# Nanobody edits against a DUF1857 domain protein

The surface covered by the nanobody comprised a strand near the N-terminus of the target, the loop following it, and one face of a helix near the C-terminus. The target was a DUF1857 domain-containing protein from Betaproteobacteria. All structures and binding effects described here were computed predictions, not measurements.

Target sequence: MQFEHLIRISPADSSQAPALTRQQLWQGLVLRAELPMRFDENITSARIVAREGSVWQREIAFGTLIVHERIELEVEQEVRYHAQATELHPGGSRIMRIEEPEPGVLFVRFIYDMSALTANASEAELARLLPYVKSAYQQADMDTAERIIELIVTGQLTAQ

Starting nanobody: QVQLQESGGGLVQAGGSLRLSCAASGRTSNIYSMGWFRQAPGKEREFVATVRRKDSDAVYADFVKGRFTLSRDNAKNMVYLQMNSLKPEDTAVYYCGALSSDRSSKADEITIYWGQGTQVTVSS

Computed backbone of the complex, before any changes:
Amino acid sequence: MQFEHLIRISPADSSQAPALTRQQLWQGLVLRAELPMRFDENITSARIVAREGSVWQREIAFGTLIVHERIELEVEQEVRYHAQATELHPGGSRIMRIEEPEPGVLFVRFIYDMSALTANASEAELARLLPYVKSAYQQADMDTAERIIELIVTGQLTAQ
Amino acid sequence: QVQLQESGGGLVQAGGSLRLSCAASGRTSNIYSMGWFRQAPGKEREFVATVRRKDSDAVYADFVKGRFTLSRDNAKNMVYLQMNSLKPEDTAVYYCGALSSDRSSKADEITIYWGQGTQVTVSS
């Protein structure tokens, strides 16, 4: 199962308002990768256990559940997450991509591949659950984007 | 669309106080947070204080140092900035800002709305 969610970051309606930039959005996506608990209250801890250039290994905790991820960063373009499957977590991949088709017209695209999650479910179970799963991911995307923009406008993009 | 209207600016002597008000109208149910920013002549707009609709506590810029208090009335979509112990360096145009998110069947969108600003002048 694969789906995408596109969020537009609309410019202010004032000629005197400060512009949001690709670089600021990028800093927000990197902060989310490094300190995800600032974005998702269900994450109880996180640490980057290895950094090799633009590839990070991340360990995150949801209470007693530990998830290991390989994170690939393409500067000012996208962050790719590859979660390791376990007996309690199906794994999967997601991409958070900045798109700027015209200068100052900014979007964030969230791309999910959940094929491992859906491999063992019946057709009836998928039809029943999929709308709720998709809606939950889309709301989490909105929450992430809202938080990034808030950190930009309040000047709080640096790790604390 | 969201419209923001500021009021309460003016001229005050150093050490004085002012209370700024900002009223939001339009599609206010989509507002995630509201707050205050300021811009002095020749400077960039800087953050003063903000509060999310869901949170009880405001966040303040470091320079505030307890002199300003942000409060809100969610039912009326209002935020207020009580500014005490004003200094000449607080002289600026103060802008109300609102962060809005719109979930729709056609497009999801995050927008920043700004008011027209209200002048605060602190004389020595």

Residues were numbered sequentially along each chain, not by an antibody scheme. The binder's CDR3 loop made backbone hydrogen bonds to target Arg8 and Ser10 and reached across the helix from Gln139 to Glu150. Framework residues Phe37, Phe47 and Trp114 lay against target Val153, Thr154 and Ala17/Pro18, respectively. Each mutant was built on and compared with the working design, the best sequence up to that point.

## Arg103Lys + Glu109Ser

With Arg103Lys + Glu109Ser, both in CDR3, binding was predicted to be poorer. Lys103 kept the arginine's hydrogen bond to target Gln139 and its contact with Met142. Ser109 still touched target Arg8 but lost the glutamate's hydrogen bond to Ser10, and binder Arg52 lost its salt bridge to target Glu150. The two edits' effects could not be separated.

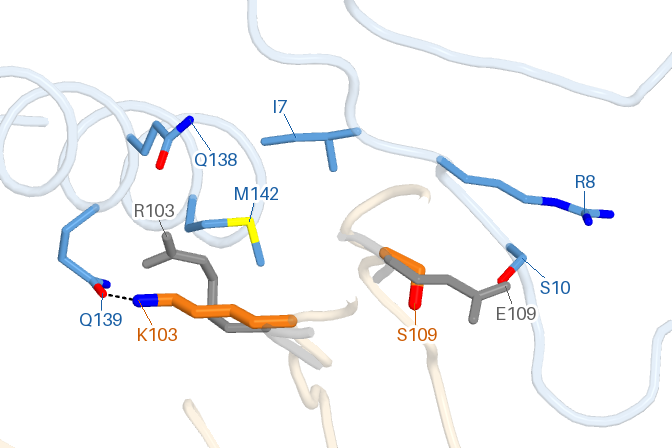
Arg103Lys + Glu109Ser near target Arg8, Ser10, Gln139 and Met142, with old side chains in gray, new ones in orange and target residues in blue. In every panel, a dashed line is a polar contact in that particular model; the discussion ignores those that don't recur across predictions.

## Arg103Gly + Ile110Leu

Arg103Gly + Ile110Leu was evaluated for its effect on binding, and the prediction was unfavorable. Glycine, having no side chain, gave up target Gln139 and Met142. Leu110 kept the backbone bonds to the strand and stayed between it and the helix, trading target Ile9 for Met142 and Ile149. Binder Ser101 also lost its hold on target Glu146.

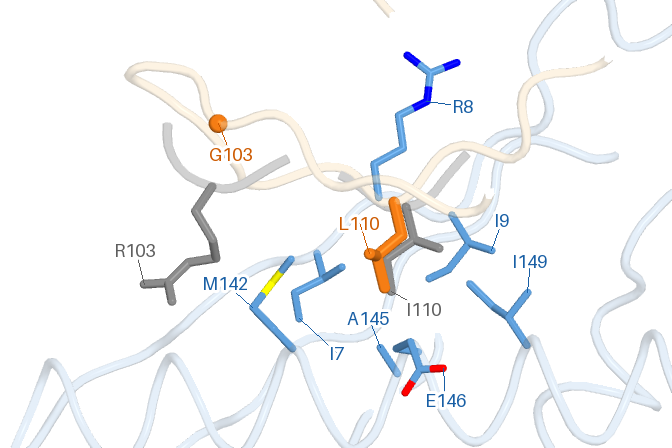
Arg103Gly + Ile110Leu with target Ile7, Ile9, Met142 and Ile149.

## Ile110Val

The Ile110Val mutant had predicted binding equivalent to that of the working design, and was not adopted. The shorter valine no longer reached target Ile7 or Ile9, but retained Ala145, Glu146 and the backbone bonds to Arg8 and Ser10. This position apparently did not need the full bulk of isoleucine.

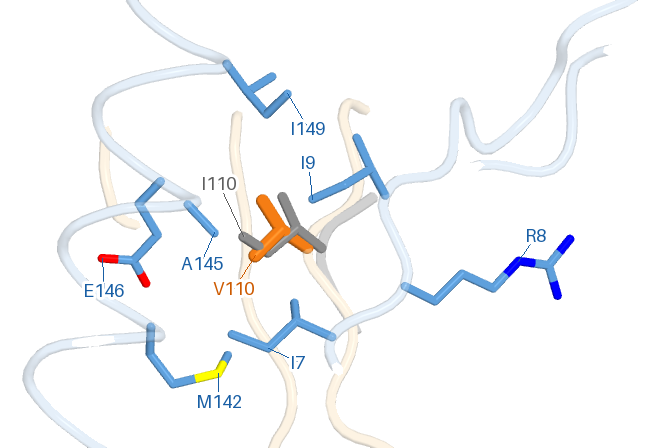
Ile110Val with target Ile7, Ile9, Ala145 and Glu146.

## Leu99Glu + Ile110Leu

Leu99Glu + Ile110Leu came out as probably far looser than the working design, and no reliable complex was modelled. Leu99, in CDR3, had rested on target Ile149 and Glu150. A carboxylate beside a hydrophobic residue and another acid was a plausible cause, though the glutamate was not tested alone.

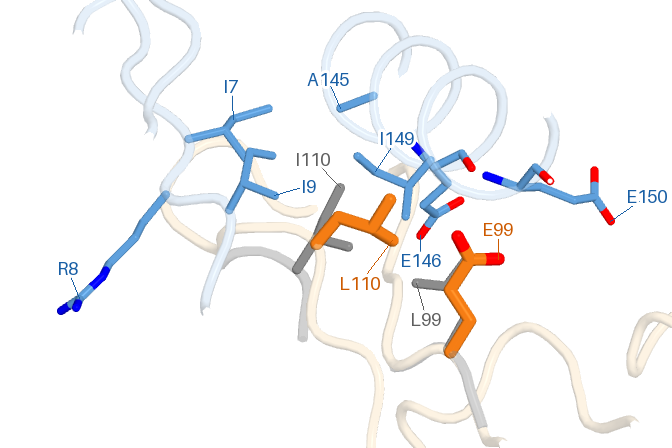
Leu99Glu + Ile110Leu laid onto the working design's pose, with target Ile7, Ile149 and Glu150.

## Arg103Gln

With Arg103Gln alone, binding was expected to be poorer. Glutamine can form hydrogen bonds, but it made no lasting contact with target Gln139 or Met142, and the salt bridge from binder Arg52 to target Glu150 also disappeared. The result suggested that arginine's reach, and perhaps its charge, mattered here.

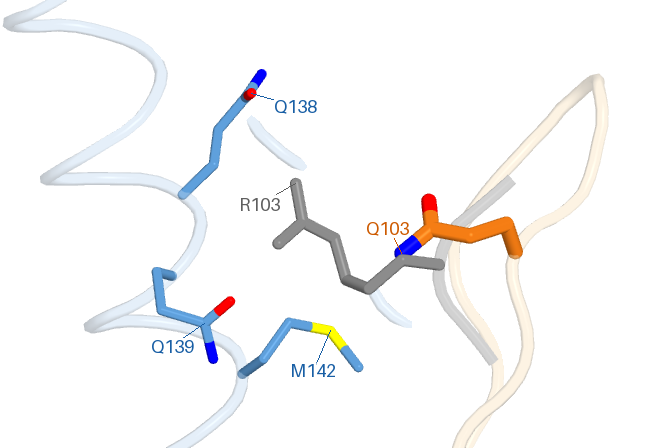
Arg103Gln with target Gln138, Gln139 and Met142.

## Arg103Leu + Ile110Gln

For Arg103Leu + Ile110Gln, the computed effect on binding was strongly unfavorable, and the binder could not be placed with confidence. Leucine had no polar tip to offer target Gln139, while glutamine brought an amide to the position flanked by target Ile7, Ile9 and Ala145. Either mismatch could have contributed.

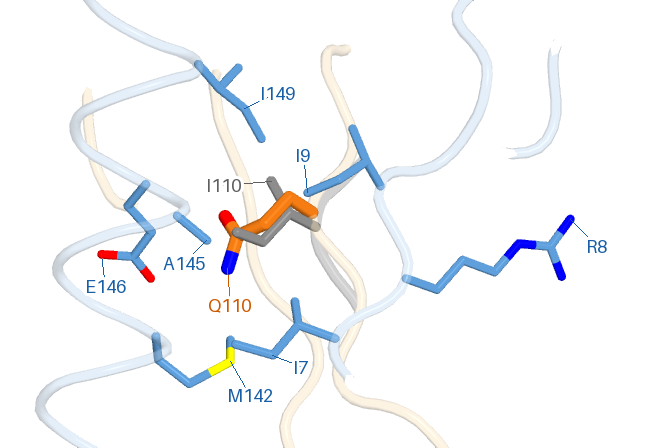
Ile110Gln with target Ile7, Ile9, Ala145 and Ile149.

## Asp108Val

The Asp108Val mutant was predicted to bind much worse, with no dependable binding mode. Asp108, in CDR3, had hydrogen-bonded to target His5, touched Met142 and paired its backbone with Arg8. Valine's side chain cannot form hydrogen bonds, so the edit probably removed an anchor that aligned the loop with the strand.

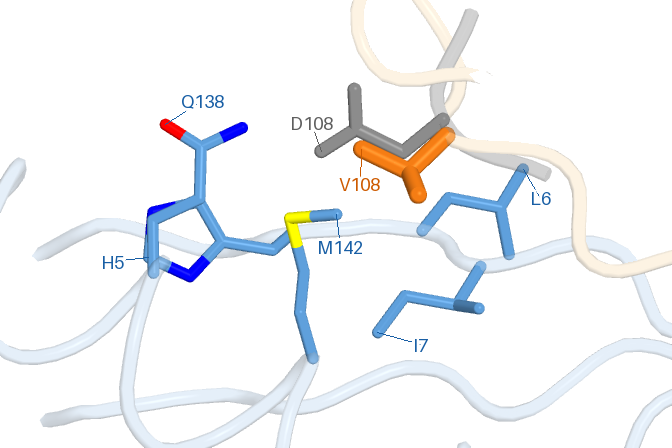
Asp108Val with target His5, Ile7 and Met142.

## Ile110Met

In the prediction, Ile110Met was probably indistinguishable from the working design, which remained the starting sequence. Methionine preserved the backbone bonds to the strand while exchanging target Ile7, Ile9 and Ala145 for Met142 and Ile149. Binder Ser101 lost contact with target Glu146, which gained a salt bridge from binder Arg52. As with valine, a differently shaped nonpolar side chain seemed acceptable.

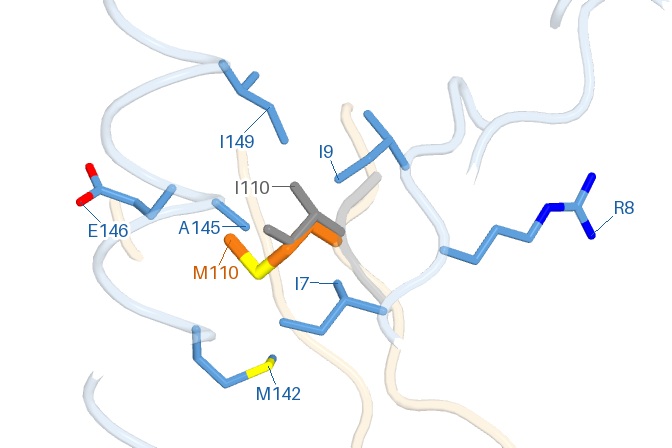
Ile110Met with target Ile7, Met142, Glu146 and Ile149.

## Arg52Lys

With Arg52Lys, in CDR2, binding was predicted to be better, and this mutant became the working design. Like arginine, lysine formed a salt bridge with target Glu150 while lying near the positive Arg147, so the local contacts did not explain the gain. Farther away, binder Ile112 added backbone bonds to target Ser10 and Ala12, and binder Tyr113 came to rest on Ala12.

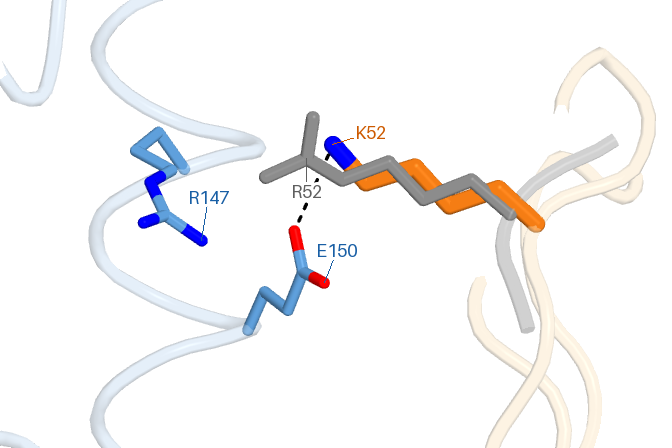
Arg52Lys with target Arg147 and Glu150.

## Asp102Tyr + Thr111Ser

Asp102Tyr + Thr111Ser, both in CDR3, received a favorable binding prediction and was carried forward. Residue 102 only grazed target Met142 before and after, and Ser111 exchanged threonine's contact with target Ala12 for a marginal one with Ser10. Binder Leu99 and Ile110 gained contacts with target Val153 and Ile9, respectively. The benefit may have been indirect and could not be assigned to either edit.

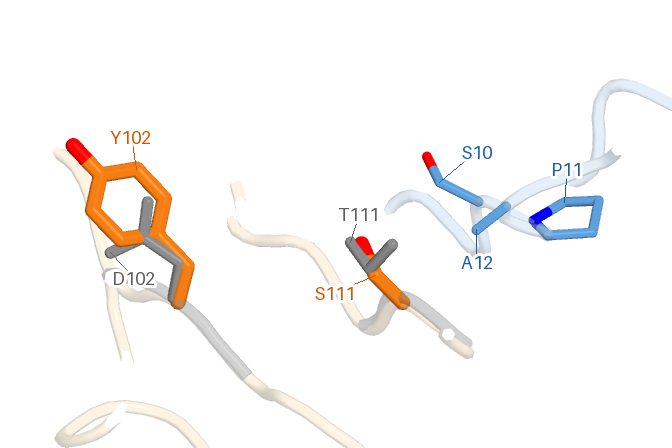
Asp102Tyr + Thr111Ser with target Ser10, Pro11 and Ala12.

## Ser101Phe

Binding of the Ser101Phe mutant was computed to be far worse, and no trustworthy complex emerged. Ser101, in CDR3, had sat against target Glu146 and hydrogen-bonded to it. Phenylalanine lacked the hydroxyl and probably crowded the helix. Because Ile110Met had lost this bond without a predicted penalty, bulk seemed the likelier cause.

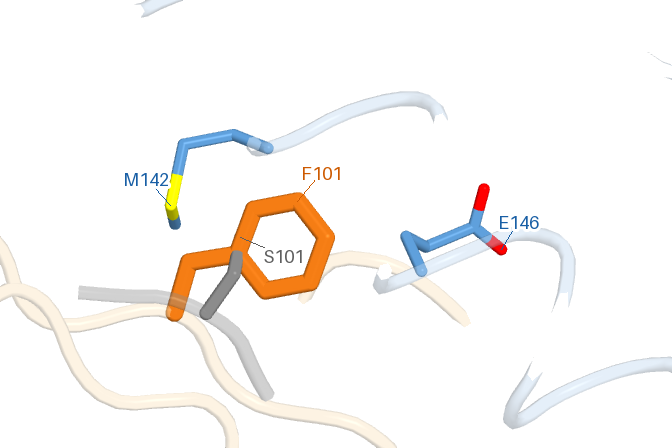
Ser101Phe with target Met142 and Glu146.

## Leu99Lys

Leu99Lys was modelled as probably looser than the working design. Lysine formed a salt bridge with target Glu150 but gave up leucine's packing against Glu150 and Val153. Binder Lys52 lost its own bridge to Glu150, and binder Tyr32 lost a hydrogen bond to the backbone of target Glu146. The new ion pair thus appeared to displace an existing one, at the cost of nonpolar contact.

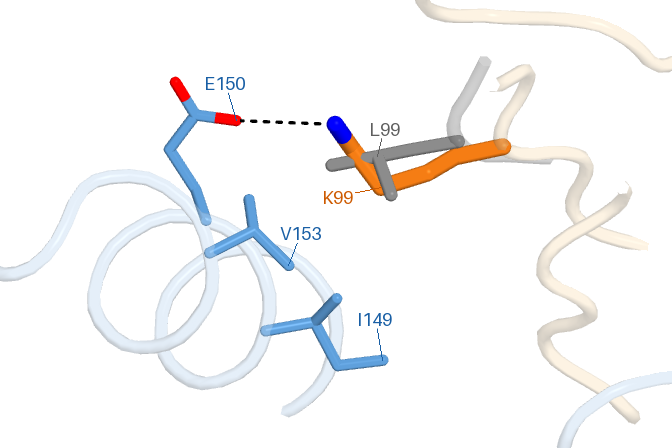
Leu99Lys with target Ile149, Glu150 and Val153.

## Tyr113Ile

With Tyr113Ile, at the end of CDR3, binding was expected to be poorer. The tyrosine had lain against target Ala12, whereas isoleucine made no persistent contact. Binder Leu99 also lost target Val153, and the Tyr32 hydrogen bond disappeared. The ring may have helped seat the loop in a way that the shorter, branched side chain could not.

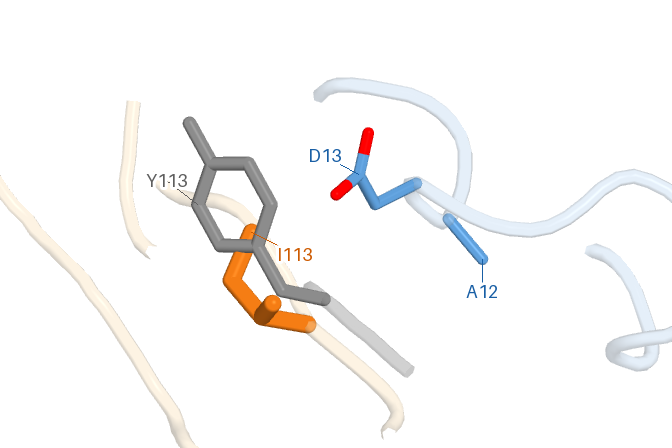
Tyr113Ile with target Ala12 and Asp13.

## Arg103His + Ile110Arg

For Arg103His + Ile110Arg, the binding prediction was strongly unfavorable and gave no credible placement of the binder. Arg103 had by then been hydrogen-bonding to both target Gln138 and Gln139, probably beyond histidine's reach. Arginine at 110 put a large charged group where isoleucine had met target Ile7, Ile9, Ala145 and Ile149. The share of each edit was unresolved.

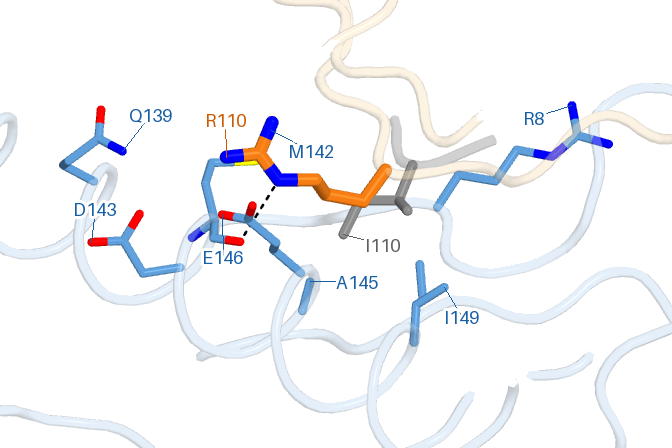
Ile110Arg with target Arg8, Met142, Ala145, Glu146 and Ile149.

## Ile112Val

The Ile112Val mutant was predicted to bind better and became the working design. This CDR3 isoleucine had touched target Leu20 and Ile149 and made backbone bonds to Ser10 and Ala12. Valine gave these up and lay against target Val153, while binder Ser111 gained a hydrogen bond to Ser10. The smaller side chain may have let the loop settle differently, but the contacts alone did not account for the gain.

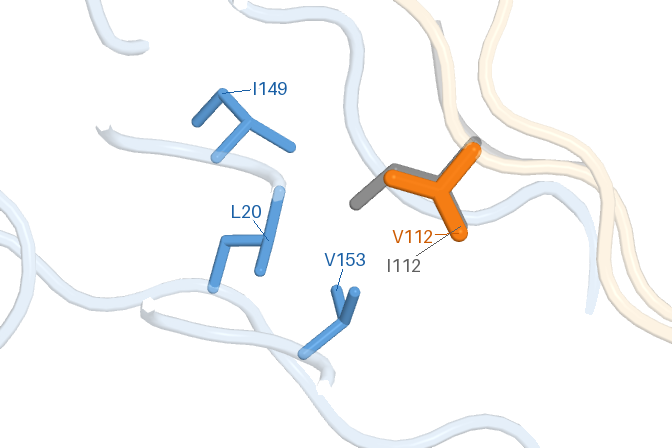
Ile112Val with target Leu20, Ile149 and Val153.

## Leu99Tyr

Leu99Tyr was predicted to be far looser than the working design. Tyrosine kept contact with target Val153 and touched Ile149 in place of Glu150, but the hydrogen bonds from binder Tyr32 and Ser111 were lost. The larger ring probably disturbed the surrounding fit, consistent with a preference for a compact nonpolar residue here.

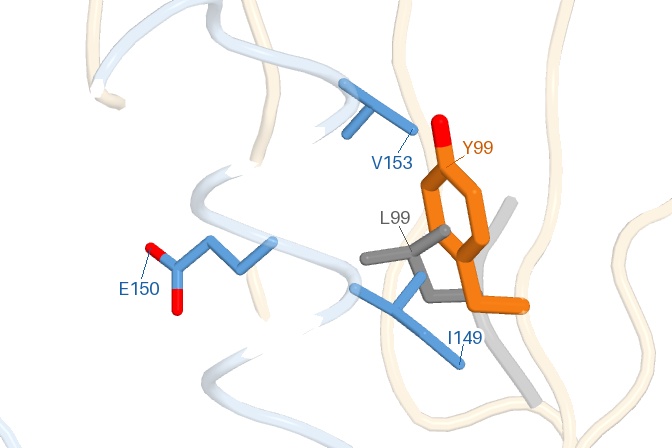
Leu99Tyr with target Ile149, Glu150 and Val153.

## The final design

The best design overall carried Arg52Lys + Asp102Tyr + Thr111Ser + Ile112Val. It was predicted to bind far better than the starting nanobody, with a confidently modelled interface.

Final sequence: QVQLQESGGGLVQAGGSLRLSCAASGRTSNIYSMGWFRQAPGKEREFVATVKRKDSDAVYADFVKGRFTLSRDNAKNMVYLQMNSLKPEDTAVYYCGALSSYRSSKADEISVYWGQGTQVTVSS

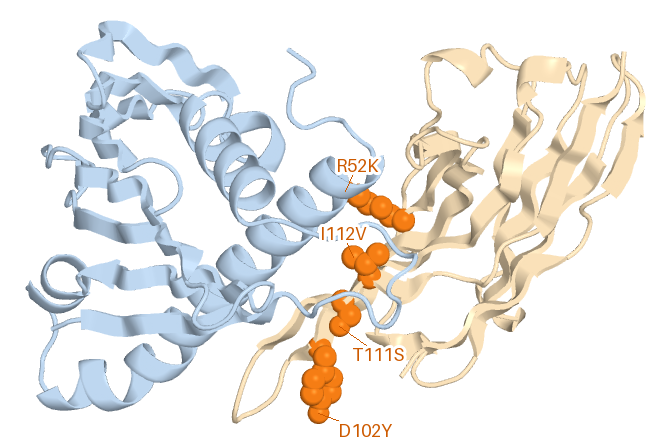
The final complex, with the target in pale blue, the binder in pale orange and side chains that differ from the start as orange spheres.

## What the target wanted from a binder

The predictions favored a CDR3 that paired its backbone with the target strand while gripping the helix. On the strand side, this meant Asp108 bonding to target His5 and a nonpolar residue at 110 between strand and helix, where isoleucine, valine and methionine were comparable. Along the helix, they favored Arg103 at target Gln138, Gln139 and Met142, a small serine at 101 beside target Glu146, leucine at 99 against target Glu150 and Val153, and lysine over arginine at 52, opposite Glu150.

Toward the end of CDR3, they favored valine over isoleucine at 112 and tyrosine over isoleucine at 113. Tyr102 and Ser111 were supported only as a pair. The framework contacts and Tyr32 remained in the final interface but were never edited.

The predictions argued against aromatic bulk at 99 or 101, lysine at 99 and valine at 108. Every mutant that replaced Arg103 also fared worse, although only glutamine was tested alone. Glutamate at 99 and glutamine or arginine at 110 were suspect on the evidence of double mutants only.